Mutating an antibody Fv against dihydroneopterin aldolase

The target is dihydroneopterin aldolase from Methanopyrus kandleri.

Target sequence: MKYFKRLSDRERAIFEAGITLGAIYHQFCGTPVSPGTAEEVAKCIERAALLQPCVIDARVEVDVSSEDTDNYGGYTEVSGRNLRVTIVTRCGEWEAVGKLEFIEELNYPLMWVEEIRRVEQ

Starting Fv, with VH and VL each numbered sequentially: VH: QVQLVQSGAEVKKPGASVKVSCKGSGYTFATHLMHWVRQAPGQRLEWIGEIIPKNGQTKYNQKFKGRVTLTVDISASTAYMELSSLRSEDTAVYYCARLAPISDDLIWGQGTLVTVSS VL: DVVMTQSPLSLPVTPGEPASISCRSSQSLKLTKDFYRLNWYLQKPGQSPQLLIYGVSNRASGVPDRFSGSGSGTDFTLKISRVEAEDVGVYYCMQNDYYPLTFGQGTKVEIK

The predicted pose of the binder on its target:
Amino acid sequence: MKYFKRLSDRERAIFEAGITLGAIYHQFCGTPVSPGTAEEVAKCIERAALLQPCVIDARVEVDVSSEDTDNYGGYTEVSGRNLRVTIVTRCGEWEAVGKLEFIEELNYPLMWVEEIRRVEQ
Amino acid sequence: QVQLVQSGAEVKKPGASVKVSCKGSGYTFATHLMHWVRQAPGQRLEWIGEIIPKNGQTKYNQKFKGRVTLTVDISASTAYMELSSLRSEDTAVYYCARLAPISDDLIWGQGTLVTVSS
Amino acid sequence: DVVMTQSPLSLPVTPGEPASISCRSSQSLKLTKDFYRLNWYLQKPGQSPQLLIYGVSNRASGVPDRFSGSGSGTDFTLKISRVEAEDVGVYYCMQNDYYPLTFGQGTKVEIK
């Protein structure tokens, strides 16, 4: 594909991991969620991620407790504080593992590539 | 309902080939890796290989390389495993499975018994 | 290939008692809790295998909380806090950290 001709498969796997994490964060933060719905919301996000280029695996957790919903509405939202994502991209012989997680010491929902490996066919 | 439905049992002679089908339903077939695993009588489960339906990329257990071919037909939502040059040791139940560990829709087909005997 | 070694291979149990199954890999698995590279499956008599635990310690959907997984490096454990009659079958660990994917020998759990 001409738009990616300057990238190796390794570089593209990293790129697709990053853009997928960014898309998940910005598309799903703000979604209403409760302890009773968190698993279904997480599954929906996983399935959406699997539609993205090079994505071969996705794990999403939305960590919501009853204390988080002890309020007028009885619910909270998906946010950087309660969203944890792991995705795997494979482009050619290369895999990347991308992660999104709230890092307490940074006070920040960080996105990063944790692992890059070659997968022989 | 997510399902993997496999073709029926096969009896083959040594040296023949077998092609097992696995039809997926209740999910977007192209987006999930398909794995193939077998279990000979009294033996451990053994991974044969995997295929990425969106692009047809395969990875095989070297034990089977040269004898196994994995393919998909996206329009039919069906994966195929063909094993050639059959030996009596290939007698086993063959499973298609979504083994990818992240999706909670991890399922196995019902299994296909392949018997190789003279 | 990474060899997965289960212990015991046969585990007779009395209903209501705990059970524990060990799985050891021939080399350290490159795991974080976020990689789903060590799984446990149960194959009930006459059925296909079903997922119990993924990523070392995460219960699959619909799996009772009496099942738990733990471990790291080369040593992994599946525990059943109170065995029920429906838990009989063969339990397998599987690693997906290295190709080829490999399974343990299986642990046959049966009522004594």

None of these antibodies has been made or tested, and all structures and binding effects are predictions.

Q: Step 1 makes VH D104->W and VL Y99->D. D104 forms a salt bridge with target K43, while Y99 hydrogen-bonds to target R90 and rests against V119. What binding is expected relative to the starting design, our first baseline?

A: Likely impaired, so the baseline stays. No reliable pose emerges. Losing a charge pair, an aromatic contact or both could be responsible.

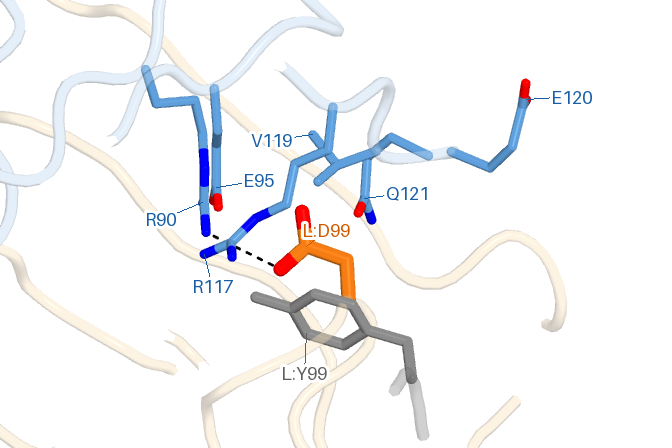
VL Y99->D near target R90 and V119, with the old side chain gray, the new one orange and target residues blue. Dashes in these pictures mark polar contacts in a single prediction; only those that persist from model to model count as bonds in the text.

Q: Step 2 makes VH T31->S and VL Y99->F. T31 lies against target L50 and L51, and Y99 contacts target R90 and V119. Does the pair help or hurt?

A: It hurts predicted binding and is dropped. The mutations remove only a methyl and a hydroxyl, but without a dependable pose there are no contacts to explain the loss.

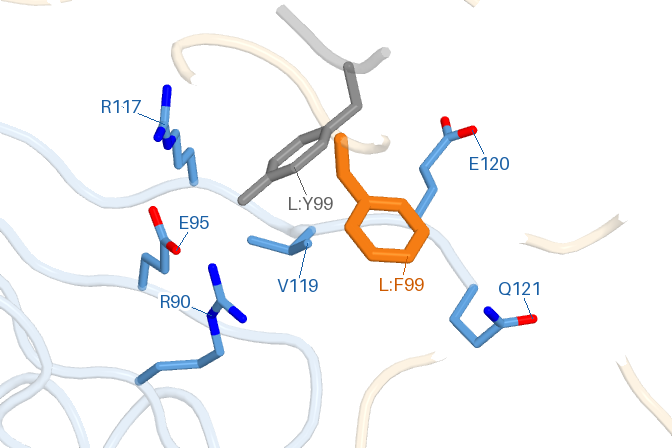
VL Y99->F near target R90, R117 and V119.

Q: Step 3 makes VH H32->F and VL D34->S. H32 grazes target L50, and D34 pairs with target K99 while sitting near the like-charged E101. How does predicted affinity change?

A: It holds about steady, and the baseline stays. The pose shifts, with F32 against target R47 and L50 and S34 hydrogen-bonded to target E114. New VH salt bridges to target K43, R59 and E93 may offset the lost bonds to target K99 and G92.

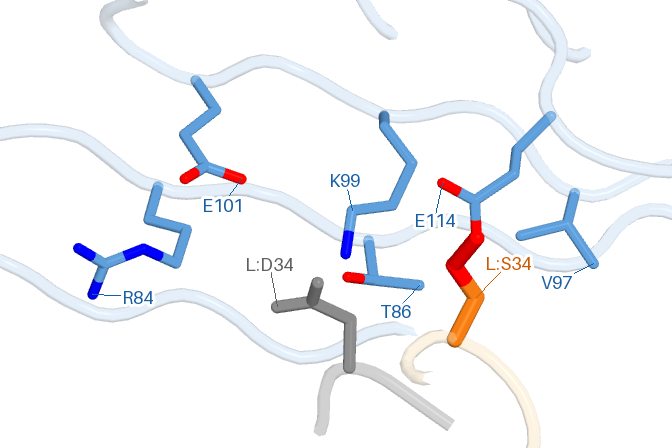
VL D34->S near target K99, E101 and E114.

Q: Step 4 makes VH Q57->D and VH A100->G. Q57 hydrogen-bonds to the backbone of target G92, and A100 just reaches target D57. Is modelled binding better, or not?

A: Not better; about unchanged, and neither mutation is kept. VH D57 only brushes G92, and G100 has no lasting contact. New contacts elsewhere, including a hydrogen bond from VH S103 to target K43, may compensate.

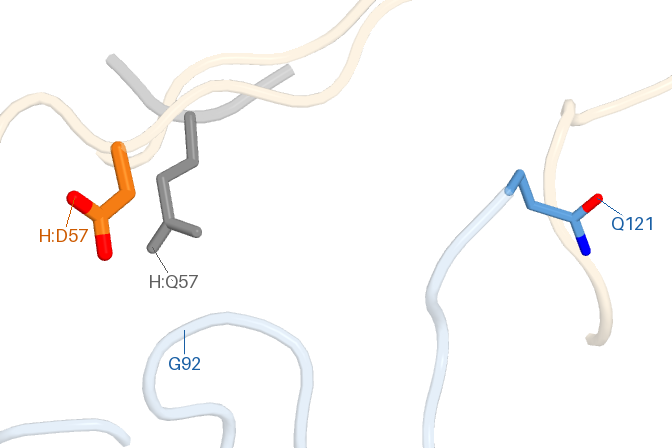
VH Q57->D near target G92 and Q121.

Q: Step 5 makes VH D104->E and VL D34->Q. These aspartates form salt bridges with target K43 and K99, respectively. Is the Fv predicted to bind better or worse than the baseline?

A: Worse, so the pair is dropped. The pose is uncertain. Glutamine cannot keep the charge pair with K99, and the longer glutamate may fit poorly beside K43, but either cause is conjecture.

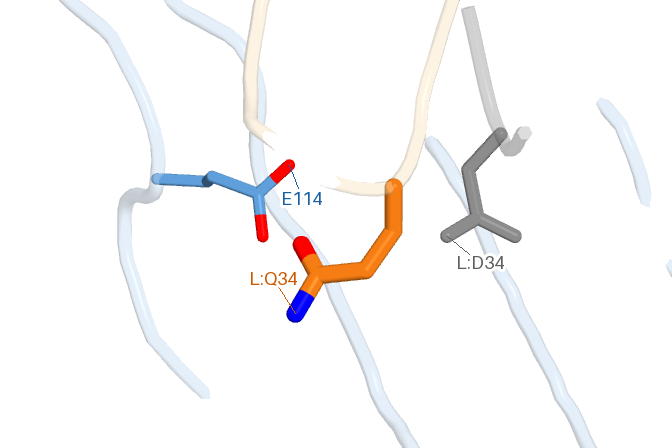
VL D34->Q near target E114, with the old binder laid onto the new pose.

Q: Step 6 makes VH E50->W and VL Y36->D. E50 forms a salt bridge with target R90, while Y36 has no consistent target contact. Does this reduce the predicted hold on the target?

A: Yes, the hold is reduced, and the baseline stays. No trustworthy pose is found. Replacing the acidic partner of R90 with a bulky ring is a plausible cause, though losing Y36 could also unsettle its loop.

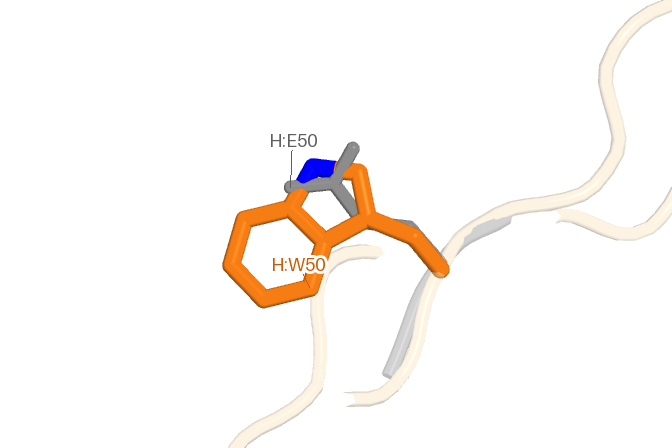
VH E50->W, with the old binder laid onto the new pose and no target residue close enough to draw.

Q: Step 7 makes VL D97->L alone, in CDR-L3. D97 hydrogen-bonds through its backbone to target R117. What is the expected binding relative to the baseline?

A: Likely improved, and this becomes the baseline. L97 keeps the same backbone bond, so its own contacts do not explain the gain. Elsewhere, the VH S103 backbone bonds to target D57 and VL T32 meets target V97, suggesting that leucine helps indirectly by changing how the loops settle.

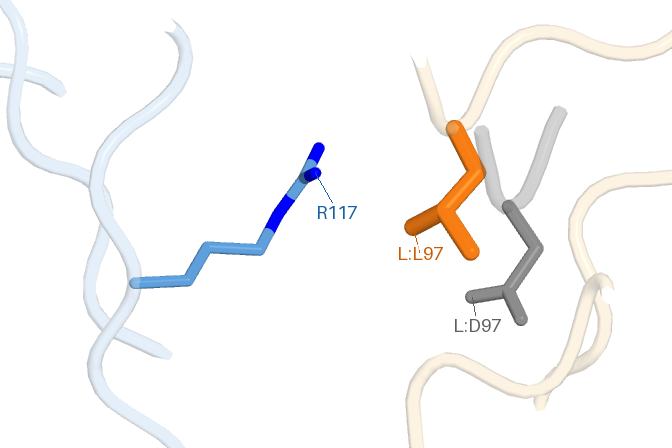
VL D97->L beside target R117.

Q: Step 8 makes VH K54->R and VL Y99->F. K54 hydrogen-bonds to the target backbone at L50, Q52 and V55, and Y99 bonds to target R90 and touches V119. Does this help or hurt?

A: Neither, by prediction, so the baseline stays. R54 keeps the bonds to L50 and Q52 but misses V55, and F99 lies against R90 and V119. Another positive donor seems tolerable at VH 54, and the ring at VL 99 may serve without its hydroxyl here.

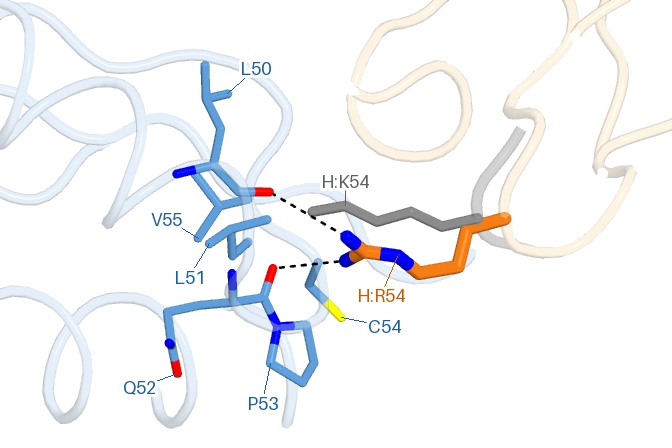
VH K54->R near target L50, Q52 and V55.

Q: Step 9 makes VH T28->I and VH Q57->E. T28 skims target L51, while Q57 rests on target G92 and bonds to its backbone. What happens to predicted affinity?

A: It falls, and the pair is dropped. I28 still only skims L51, and E57 scarcely reaches G92. Glutamate lacks the amide donor of glutamine, which may cost the backbone bond, but contacts also change elsewhere, with VH T31 leaving target L50.

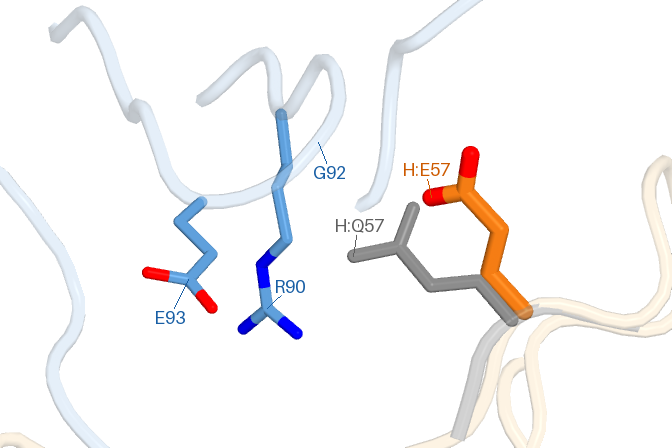
VH Q57->E near target R90, G92 and E93.

Q: Step 10 makes VH S103->R and VL F35->T. S103 bonds to target D57 through both backbone and side chain, and F35 leans on target R59 and T86. Is computed binding better afterward?

A: Not better; about the same, so the baseline stays. R103 forms a salt bridge with D57, bonds to the backbone of target I56 and touches L50 and A58. T35 merely grazes target K99, so lost aromatic packing may cancel what arginine adds.

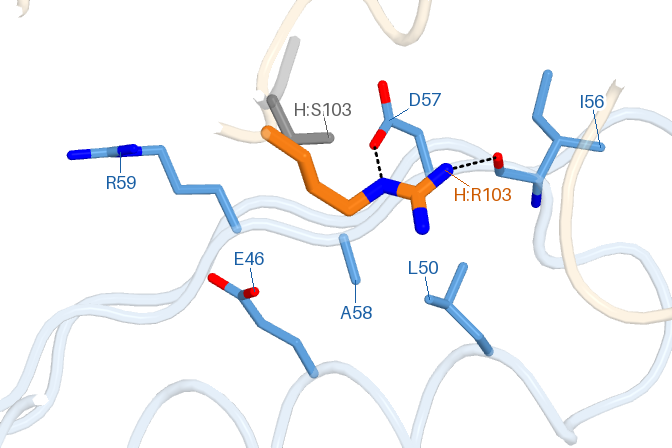
VH S103->R near target L50, I56, D57 and A58.

Q: Step 11 makes VH S103->E and VL Y99->A. S103 hydrogen-bonds to target D57, and Y99 contacts target R90 and V119. Does this leave predicted binding better or worse?

A: Far worse, and both are dropped. There is no reliable pose to inspect. Glutamate would put a negative charge beside D57 and alanine removes the ring, so both may contribute.

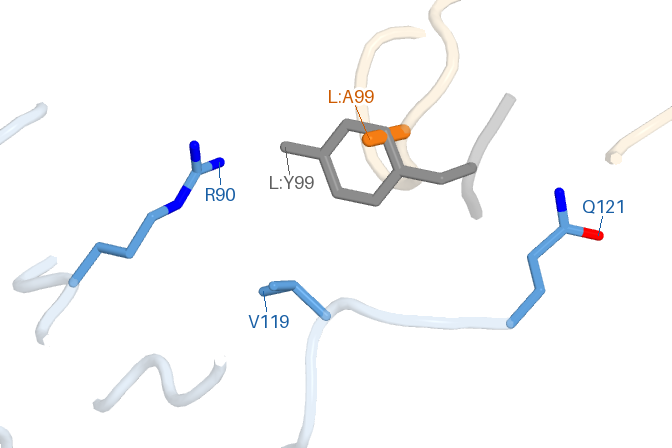
VL Y99->A near target R90, V119 and Q121.

Q: Step 12 makes VH T31->S and VL L31->Y. VH T31 touches target L50 and L51, and VL L31 touches target V97. Does the modelled hold weaken?

A: No, it becomes firmer, and both mutations join the baseline. S31 stays against L50 and bonds to its backbone. Y31 spans target V97 and R117 and hydrogen-bonds to E95, although VL F35 loses its packing. Tyrosine seems well suited to this partly nonpolar, partly charged patch, but the credit cannot be divided between the mutations.

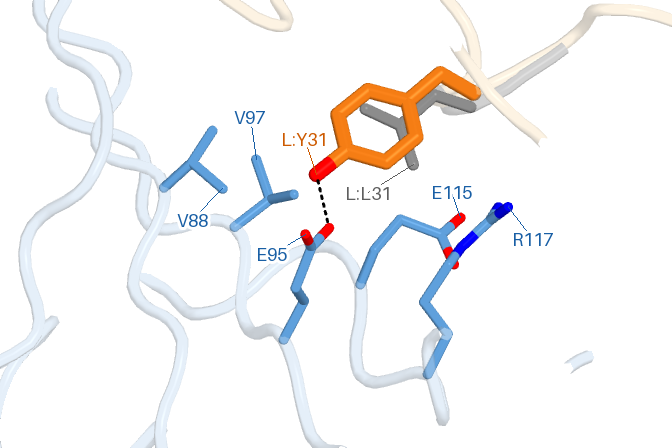
VL L31->Y near target E95, V97 and R117.

Q: Step 13 makes VH S31->V and VH Q57->H. The old residues bond to the target backbone at L50 and G92, respectively. How is binding expected to compare with the baseline?

A: Likely impaired, so neither is kept. V31 lies against target L50 and L51 but has no hydroxyl, and H57 hardly meets G92. The two lost backbone bonds may outweigh the bonds gained elsewhere.

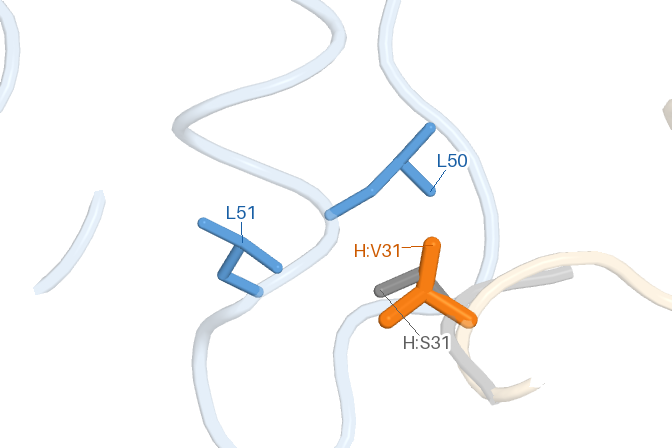
VH S31->V beside target L50 and L51.

Q: Step 14 makes VH A100->S alone, in CDR-H3. A100 makes only glancing contact with target D57. Does serine help or hurt?

A: It hurts predicted binding and is dropped. S100 gains a hydrogen bond to D57, but VH P101 loses its packing there and VH I102 leaves target V88. The new bond probably comes at the expense of the loop's overall fit.

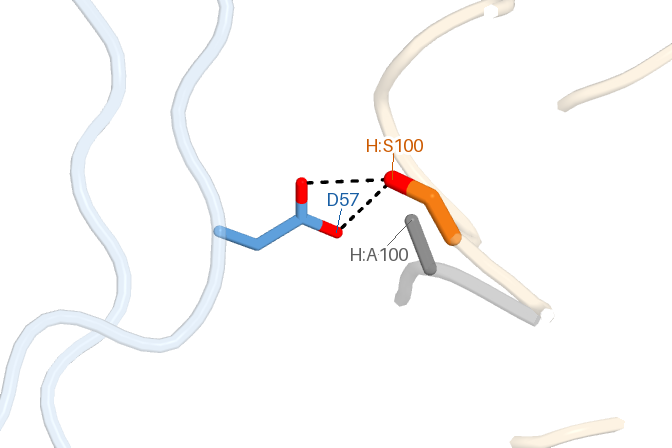
VH A100->S beside target D57.

Q: Step 15 makes VH T28->W and VH A100->Y. T28 now rests on target L51, and A100 brushes target D57. How does predicted affinity respond?

A: It falls, and the baseline stays. W28 remains on L51, while Y100 reaches target I56 and hydrogen-bonds to R90 and E95. However, VH S31 and S103 each lose a bond, and VH I102 again leaves target V88. The added bulk may displace useful neighbors.

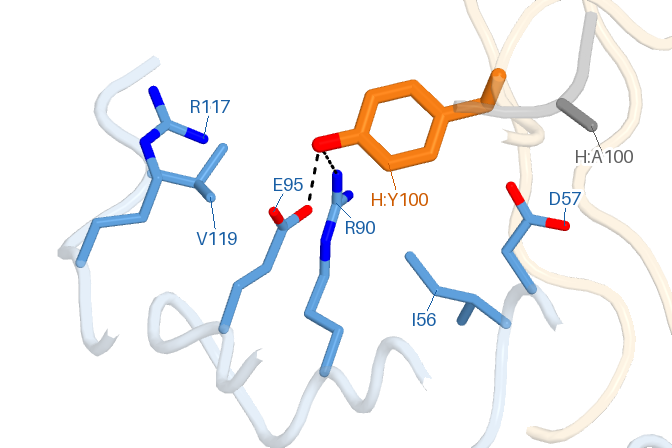
VH A100->Y near target I56, D57, R90 and E95.

Q: Step 16 makes VH Q57->S and VL Y98->S. Q57 bonds to the backbone of target G92, and Y98 just reaches target Q121. Is predicted binding better, or not?

A: Not. It is worse, and the pair is dropped. Neither serine keeps a stable target contact, and VL Y99 slips off target V119. Serine is probably too short to reach G92, and Y98 may help position the neighboring ring.

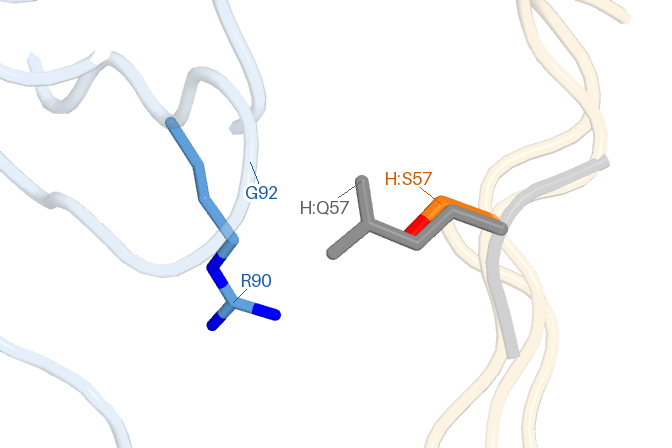
VH Q57->S near target R90 and G92.

Q: Step 17 makes VL K33->S and VL Y99->F. K33 grazes target E114, while Y99 bonds to target R90 and rests on V119. Is modelled binding better or worse than the baseline?

A: Better, and both mutations are carried forward. S33 hydrogen-bonds to E114 through its backbone and side chain, and F99 lies against R90 and V119. Since Y99->F also appears in a losing pair and a neutral one, the close fit of serine is a tempting explanation, but nothing isolates it. Both mutations of step 2 are now in the baseline, which suggests that their effects depend on their surroundings.

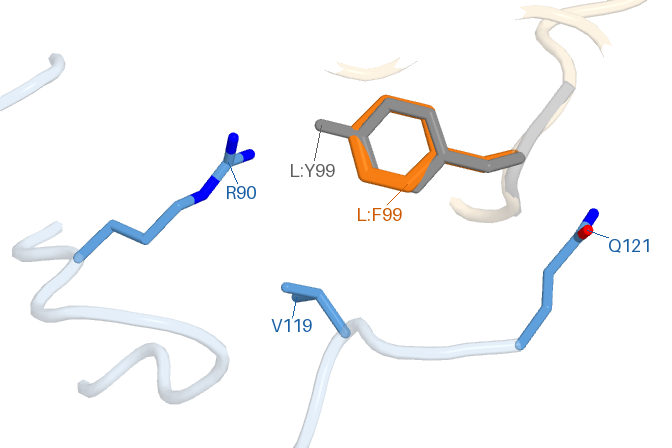
VL Y99->F near target R90, V119 and Q121.

Q: Step 18 makes VH T28->F and VL L97->Q. T28 only skims target L51 in this baseline, and the L97 backbone bonds to target R117. Does this reduce the predicted hold?

A: Yes, it is reduced, and the baseline stays. F28 settles against L51 and Q97 keeps the backbone bond, so the direct contacts do not explain the loss. VH D104 now lies near the like-charged target E46, and step 7 suggests that giving up leucine may also matter.

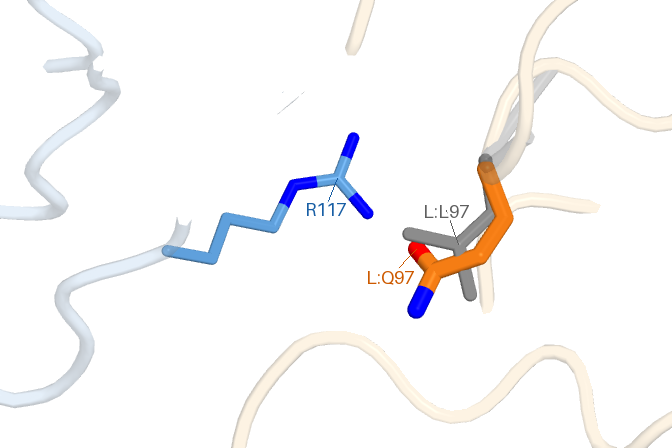
VL L97->Q beside target R117.

The best design is the baseline from step 17, carrying VH T31->S and VL L31->Y, K33->S, D97->L and Y99->F. It is predicted to bind far better than the start, with moderate confidence in the modelled interface.

Final Fv: VH: QVQLVQSGAEVKKPGASVKVSCKGSGYTFASHLMHWVRQAPGQRLEWIGEIIPKNGQTKYNQKFKGRVTLTVDISASTAYMELSSLRSEDTAVYYCARLAPISDDLIWGQGTLVTVSS VL: DVVMTQSPLSLPVTPGEPASISCRSSQSLKYTSDFYRLNWYLQKPGQSPQLLIYGVSNRASGVPDRFSGSGSGTDFTLKISRVEAEDVGVYYCMQNLYFPLTFGQGTKVEIK

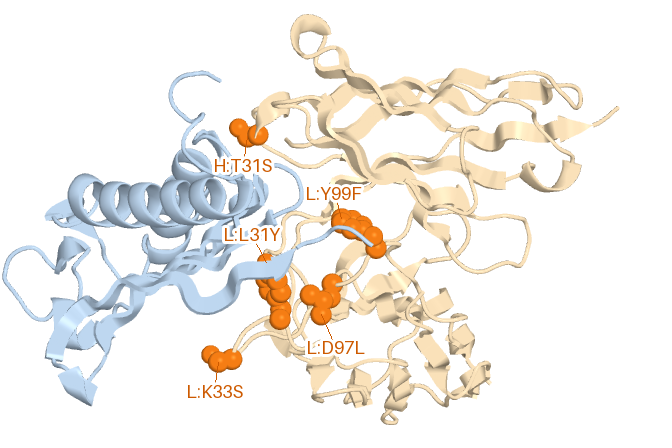
The final complex, with the target pale blue, the binder pale orange and side chains that differ from the start as orange spheres.

In VH, the predictions favor hydrogen-bond donors facing the target backbone, with K54 reaching target L50, Q52 and V55, and Q57 reaching target G92. The acids E50 and D104 pair with target R90 and K43, and the small S31 sits on target L50. Alanine at VH 100 seems to let P101, I102 and S103 fit around target D57, with I102 extending to target V88.

In VL, they favor tyrosine at 31 against target E95, V97 and R117, a small polar residue at 33 for target E114, and an aromatic ring at 99 against target R90 and V119. Leucine at 97 is the only gain shown by a lone mutation, and most other preferences are inferred from pairs and contacts.

The predictions argue against enlarging VH 100, even when that adds hydrogen bonds. Less certainly, they disfavor removing the VL 99 ring, replacing VH Q57, putting an acid at VH 103 beside target D57, and trading the acids at VH 50 and 104 for bulky aromatics.